User: The target is the ribonuclease P protein component from unclassified Enterobacteriaceae.

Target sequence: MIHLNFCKKKRLLSSNFNSIFNNPYRKSNEYYTILSKKNILQYSRLGIIIPKKNIYKAYIRNKIKRIIRECFRLNQYKLPVRDFIVILIKKNIININYINIKKYLKKLWNLY

Starting nanobody, numbered sequentially along its chain: QVQLQESGGGLVQPGSSLRLSCAASGFTDDVFAMHWVRQAPGKGPEWVSSIELDDGETNYATSVKGRFSISRDNPSKTLYLQMNSLRPEDSAVYYCAADTVSQDGRNVRIRYYRGQGTQVTVSS

A model of the two together, with the target as the first chain:
Amino acid sequence: MIHLNFCKKKRLLSSNFNSIFNNPYRKSNEYYTILSKKNILQYSRLGIIIPKKNIYKAYIRNKIKRIIRECFRLNQYKLPVRDFIVILIKKNIININYINIKKYLKKLWNLY
Amino acid sequence: QVQLQESGGGLVQPGSSLRLSCAASGFTDDVFAMHWVRQAPGKGPEWVSSIELDDGETNYATSVKGRFSISRDNPSKTLYLQMNSLRPEDSAVYYCAADTVSQDGRNVRIRYYRGQGTQVTVSS
């Protein structure tokens, strides 16, 4: 029971994004921008934005979101306790390379 | 020009229902979430509900969960809040809000928009 609530409560809801957008800590590469701010919790939270202009098809966006969540879940113990928003910024992806989707995210997480 | 126009508020008795609407227009950037926020006299803003436009996931404040339902008609871009079993403590101005994302190269910009609000008053 706690494990299910633990996973859900680690989702940063869009209602909480405003506080982060006001002067966030920022890291970027070719694929991602990650915004973050300290929180007052005992754990980190994750929000995800995949602009429709970058990935038109919803099922692809949802698959990428699952990859981002899984990477966060496996690595969150190595990260500082913060609220994070991961934004996919790569344009003109003709064929989705899920190895690169994961690779470029790991590169940014390693900078924290 | 971005506009969020709320409607459907009014004066009702406890136990009544109301349906709020929010007409959204003028957005050129990607809207990724929409919200209802309320503010009672002498209090700060209180988040009520959100809908994620990508997958339709909804979330509610504990004070309204089970009584209120958020939805959006994607073709008309109209946001709704169905409010059932209204209580005097639900009295407030209700605001529609939206979050957008845009980018120019690697520069990402997030914007928050809020409408002018519609008054809901629940009294015997």

All structures and all gains, losses and neutral effects here are computed rather than measured.

What does D30P in the binder's CDR1 do?

Model: Predicted binding is reduced. D30 rests against target P51 and K52 and hydrogen-bonds to the backbone of K52 and K53. Proline only touches K53, and binder T28 loses its backbone hydrogen bond to that residue. The likely cost is the carboxylate, whose bonds a proline ring cannot replace.

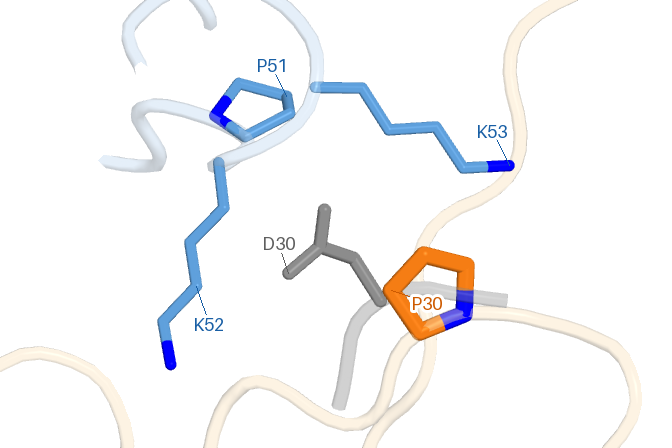
Binder D30P is shown with target P51, K52 and K53, with the old side chain gray, the new one orange and the target residues blue. The close-ups each come from a single predicted structure, whose polar contacts are dashed; the text counts only contacts that most of the models share.

User: What about A33P, in the same loop?

Model: This variant comes out far behind in the prediction. Either residue only grazes target S14, but binder E52 trades its hydrogen bond to S14 for a salt bridge with target K65. Binder D54 also loses packing against target R61, as does binder V101 against target P51. Proline may distort the loop and unsettle its neighbors.

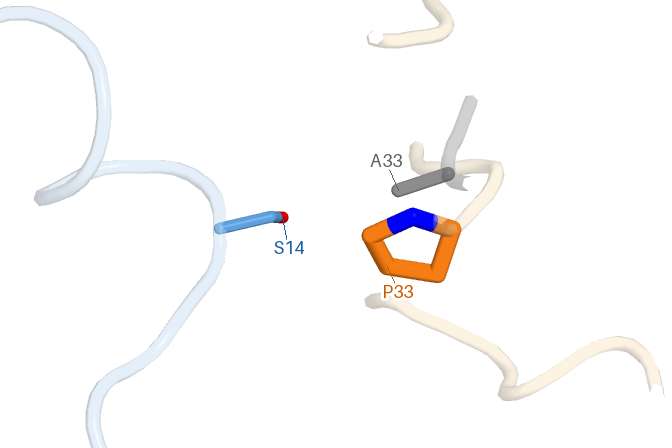
Binder A33P is shown beside target S14.

User: How does E57D in CDR2 fare?

Model: Predicted binding is essentially unchanged. Both acids form a salt bridge with target R11, so the shorter side chain apparently reaches well enough. The baseline keeps E57.

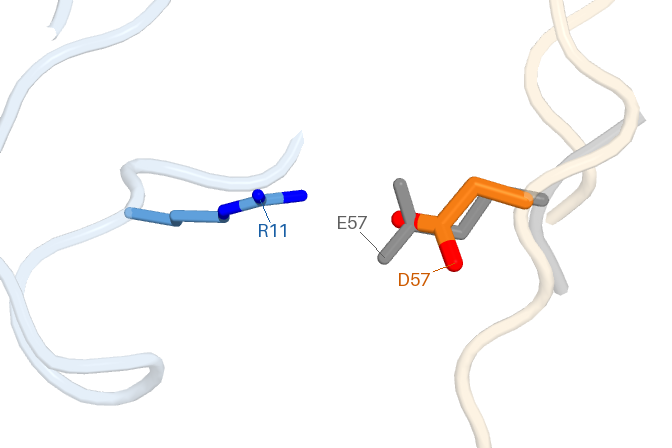
Binder E57D appears with target R11.

User: And E52Y, also in CDR2?

Model: The modelled interaction gets weaker. E52 hydrogen-bonds to target S14, while tyrosine bonds to that residue's backbone and lies against S14 and F17. Binder D55 gains a salt bridge with target K65, but binder D54 exchanges its bridge to target R61 for a backbone hydrogen bond. An acid may suit this basic neighborhood better than a bulky ring.

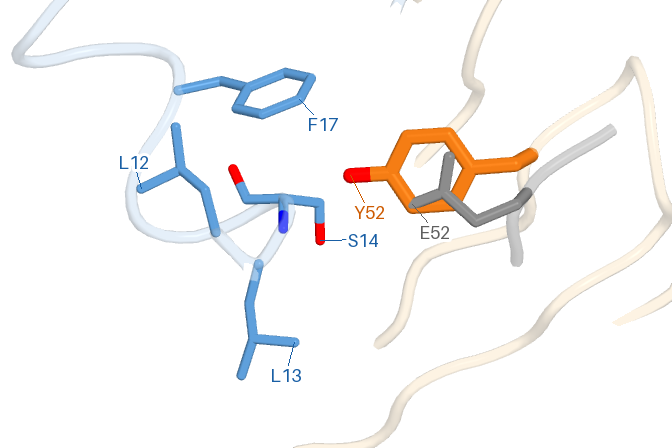
Binder E52Y is drawn with target L12, L13, S14 and F17.

User: What happens with A33V in CDR1?

Model: It is disfavored by the calculation. Valine makes fuller contact with target S14 than alanine does, and binder H35 gains a hydrogen bond there. However, binder E52 loses its bond to S14, and binder T28 its bond to target K53. Since proline also disrupts the E52 bond, this position probably has little room to spare.

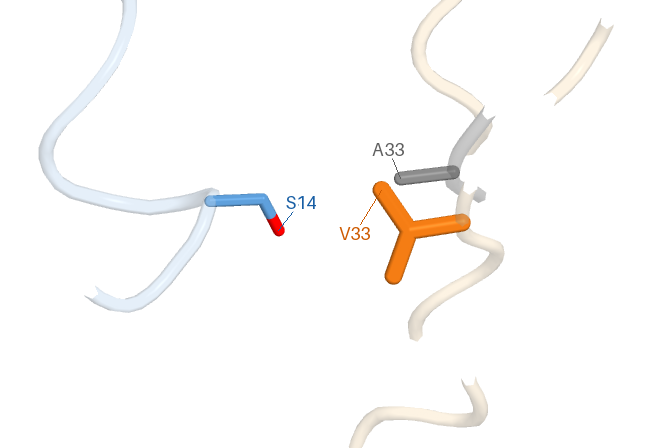
Binder A33V is shown next to target S14.

User: Does D54Y in CDR2 change anything?

Model: It comes out about level in the prediction and is not kept. D54 forms salt bridges with target R61 and K65, whereas tyrosine lies against target I50, P51 and K52. Binder D55 takes over the bridge to K65, while binder D30 loses its packing against P51 and K52. The gains and losses seem to cancel.

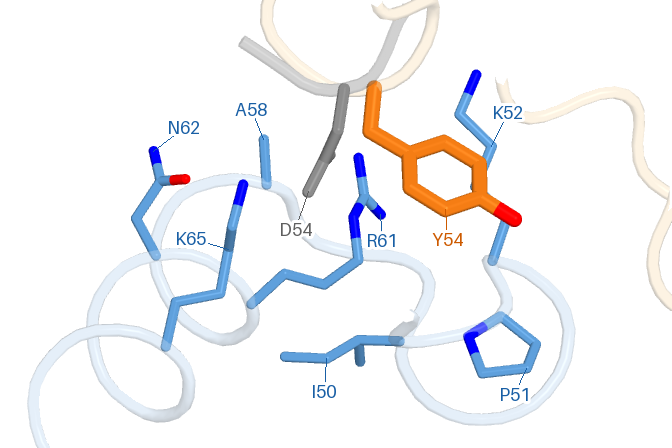
Binder D54Y appears among target residues including I50, P51, K52, R61 and K65.

User: What does F32W in CDR1 do?

Model: The mutation is predicted to be harmful. F32 sits on a hydrophobic patch formed by target F17, F21 and I49. Tryptophan keeps F17 and I49 but loses F21, and binder E52 no longer bonds to target S14. The larger ring presumably fits the patch less well.

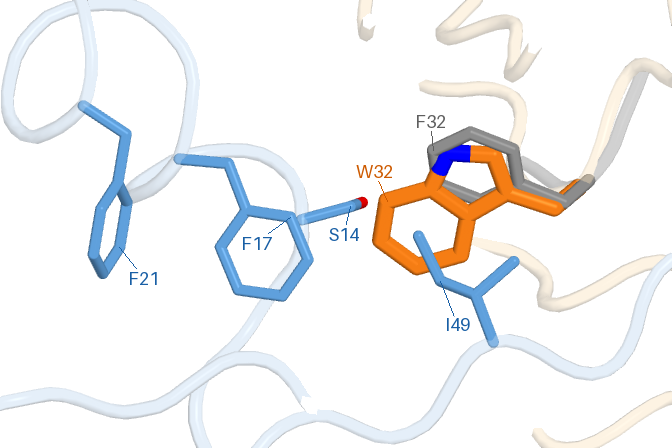
Binder F32W is shown with target S14, F17, F21 and I49.

User: How about V108N in CDR3?

Model: Predicted binding is sharply reduced. Valine nestles against target T33 and I87, but with asparagine the nanobody cannot be placed reliably, so there are no new contacts to describe. A polar amide may be costly to bury where a nonpolar side chain sat.

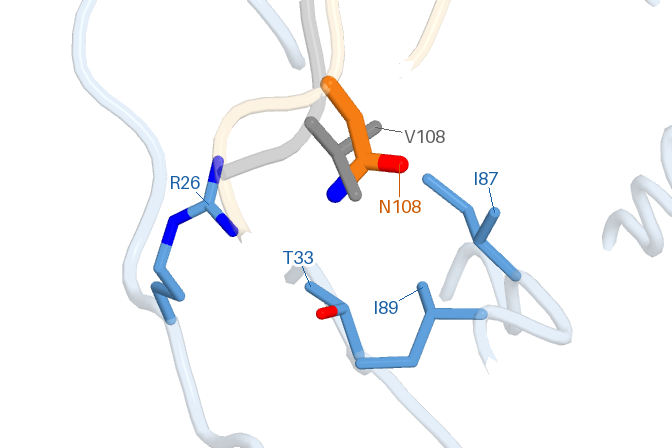
Binder V108N is drawn with target R26, T33, I87 and I89.

User: What is the effect of F32Q in CDR1?

Model: The variant falls behind in the prediction. Of target F17, F21 and I49, glutamine retains only I49. The nanobody shifts, bringing binder I110 against target I49 and I85, while binder T28 and D30 lose their hydrogen bonds to target K53. Together with the tryptophan result, this suggests the patch needs both phenylalanine's hydrophobicity and its shape.

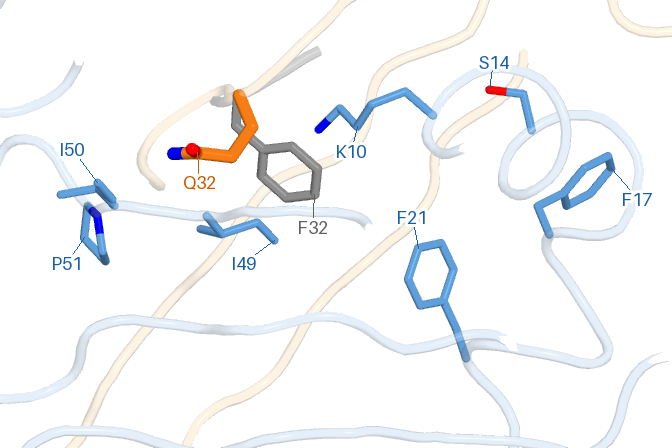
Binder F32Q appears with target residues including F17, F21, I49 and P51.

User: And H35E, at the end of CDR1?

Model: The calculation disfavors it. Histidine rests against target S14. Glutamate hydrogen-bonds to S14 and to the backbone of target S15, which it also touches, but binder E52 loses its own bond to S14. The two acids may compete for the same serine, so new hydrogen bonds need not bring a net gain.

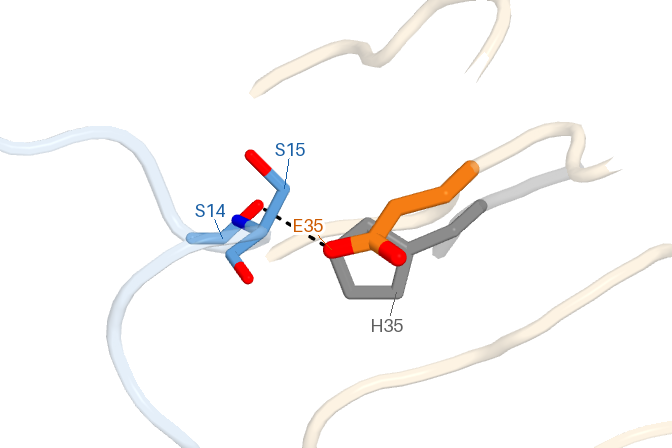
Binder H35E is shown beside target S14 and S15.

User: How does V108Y in CDR3 turn out?

Model: The modelled interaction gets much weaker. In place of valine's fit against target T33 and I87, no dependable binding arrangement emerges. Tyrosine is much larger and asparagine more polar, so a reasonable inference is that this site needs something both compact and nonpolar.

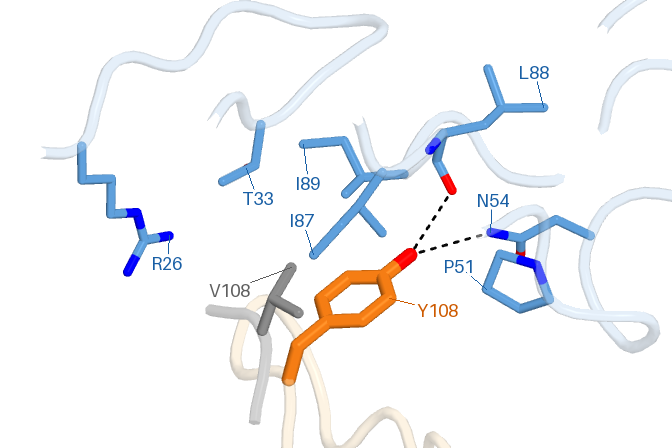
Binder V108Y is drawn with target residues including T33, I87, L88 and I89.

User: What about S102G in CDR3?

Model: Predicted binding is improved, and this variant replaces the starting design as the baseline. Neither serine nor glycine has a persistent contact with the target, so contacts do not explain the gain. Glycine allows more backbone conformations and might let the loop settle more comfortably.

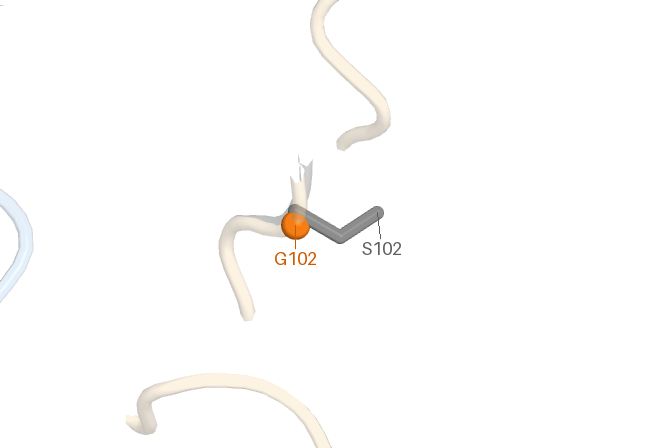
Binder S102G is shown with no target residue near enough to draw.

User: With S102G in place, what does F32W do?

Model: It comes out behind the new baseline in the prediction. Tryptophan again touches target F17 and I49 without F21, and the bond from binder E52 to target S14 again disappears. A contact gained between binder V108 and target T33 apparently cannot compensate.

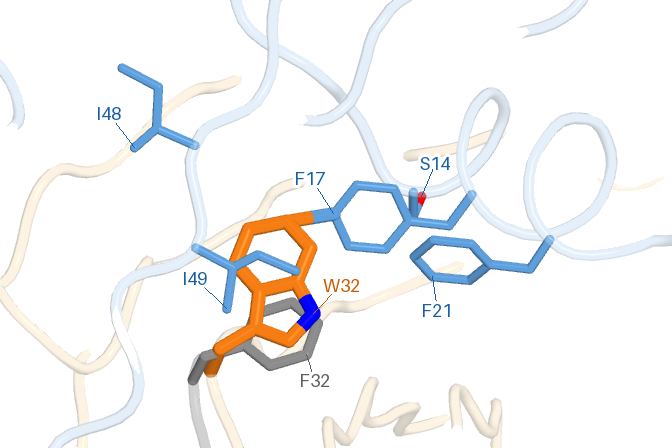
Binder F32W appears with target S14, F17, F21, I48 and I49.

User: How does D30I in CDR1 compare?

Model: It is predicted to be very harmful. In the baseline, D30 lies along target P51, K52 and K53 and hydrogen-bonds to the backbone of both lysines. With isoleucine, the nanobody's placement becomes uncertain. Like proline, isoleucine has no side-chain acceptor, which supports the idea that these bonds anchor the loop.

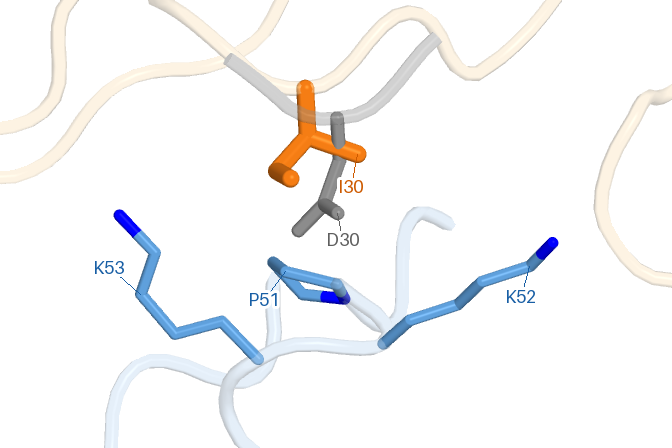
Binder D30I is shown with target P51, K52 and K53.

User: What happens with I110T in CDR3?

Model: The modelled interaction gets stronger, so I110T joins S102G in the baseline. Threonine keeps isoleucine's contact with target F21. Elsewhere, binder L53 gains a backbone hydrogen bond to target K52, binder D55 a salt bridge with target K65, and binder V108 a contact with target T33. A smaller side chain that is still branched may help the other residues seat themselves.

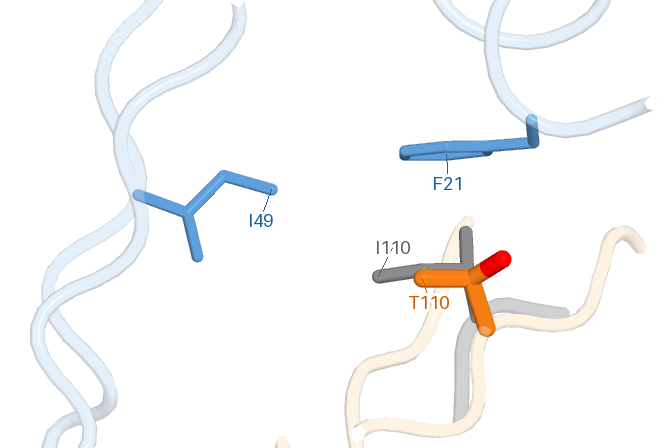
Binder I110T is drawn beside target F21 and I49.

User: And D99Q, near the start of CDR3?

Model: It is favored by the calculation and is added to the baseline. Aspartate only brushes target S14 and N18. Glutamine rests against S14 and hydrogen-bonds to its backbone and to N18, while binder H35 gains contact with target S15. The longer reach probably helps, as may an amide that can both donate and accept hydrogen bonds.

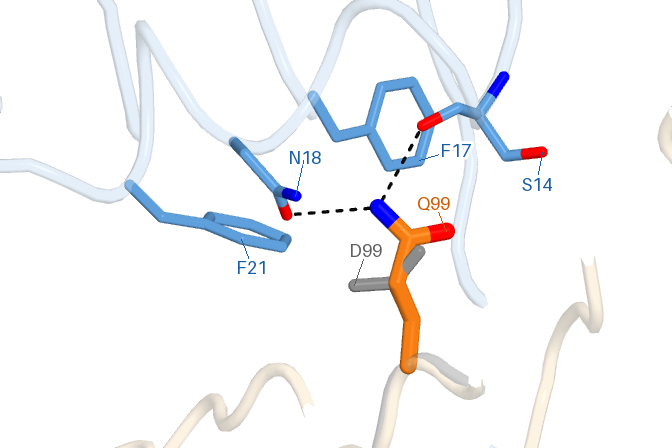
Binder D99Q appears with target S14, F17, N18 and F21.

User: What does T110S do to that baseline?

Model: Predicted binding is reduced, so threonine stays. Serine still touches target F21, but binder F32 loses its contact there, even as binder R106 gains a backbone hydrogen bond to target R26 and binder V108 meets target I87. Threonine may be the best-fitting size of the three, with its methyl group supporting the packing around F21.

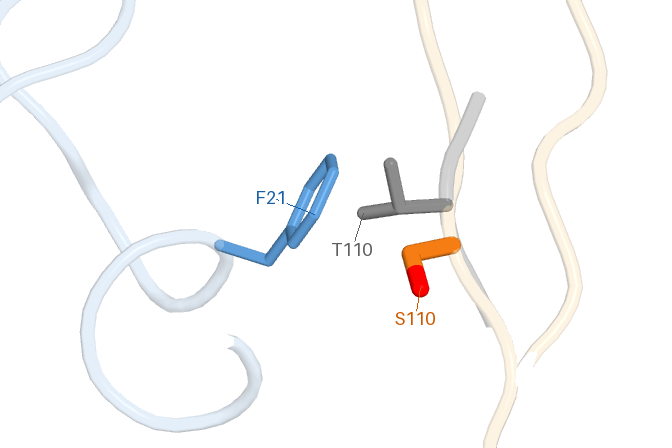
Binder T110S is shown next to target F21.

User: How about D104E in CDR3?

Model: The mutation is predicted to be harmless but offers no clear gain, so D104 stays. Neither acid makes lasting contact with the target, which is consistent with the extra length mattering little.

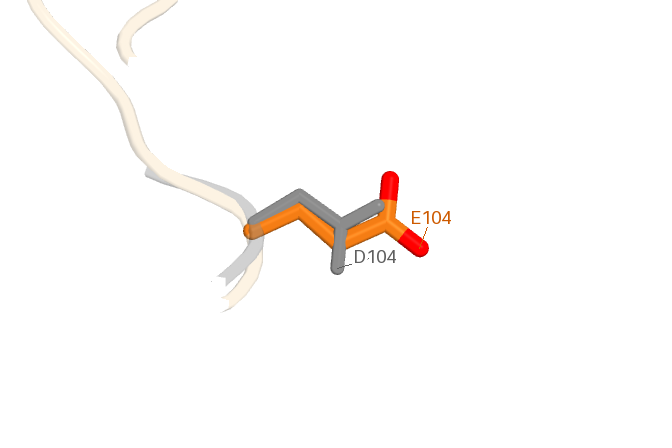
Binder D104E is shown with no target residue close enough to include.

User: Which design is best overall?

Model: The one carrying D99Q, S102G and I110T comes out far ahead of the start in the prediction, and its interface is modelled with confidence.

Final sequence: QVQLQESGGGLVQPGSSLRLSCAASGFTDDVFAMHWVRQAPGKGPEWVSSIELDDGETNYATSVKGRFSISRDNPSKTLYLQMNSLRPEDSAVYYCAAQTVGQDGRNVRTRYYRGQGTQVTVSS

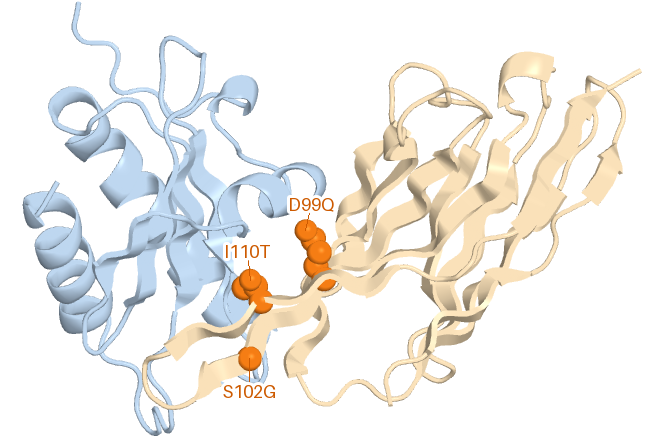
The whole final complex is shown with the target pale blue, the binder pale orange and the side chains that differ from the start as orange spheres.

User: What does this target want from a binder?

Model: The predictions favor closely fitted side chains on its hydrophobic surfaces: phenylalanine at binder position 32 against target F17, F21 and I49, threonine at 110 beside target F21, and a compact, nonpolar valine at 108 near target T33.

Around these, they favor well-placed polar groups: aspartate at binder position 30 for the backbone of target K52 and K53, glutamate at 52 for target S14, and glutamine at 99 for target S14 and N18. CDR2 acids pair with target R11 and K65, although binder position 57 accepts either acid and 54 tolerates tyrosine. Small residues are preferred at binder positions 33 and 102, alanine and glycine respectively.

In the binder, the calculations argue most strongly against proline at 33, isoleucine at 30, and asparagine or tyrosine at 108. They also disfavor tryptophan or glutamine at 32, serine at 110, and mutations at 33, 35 or 52 that add contacts near target S14 while displacing existing ones.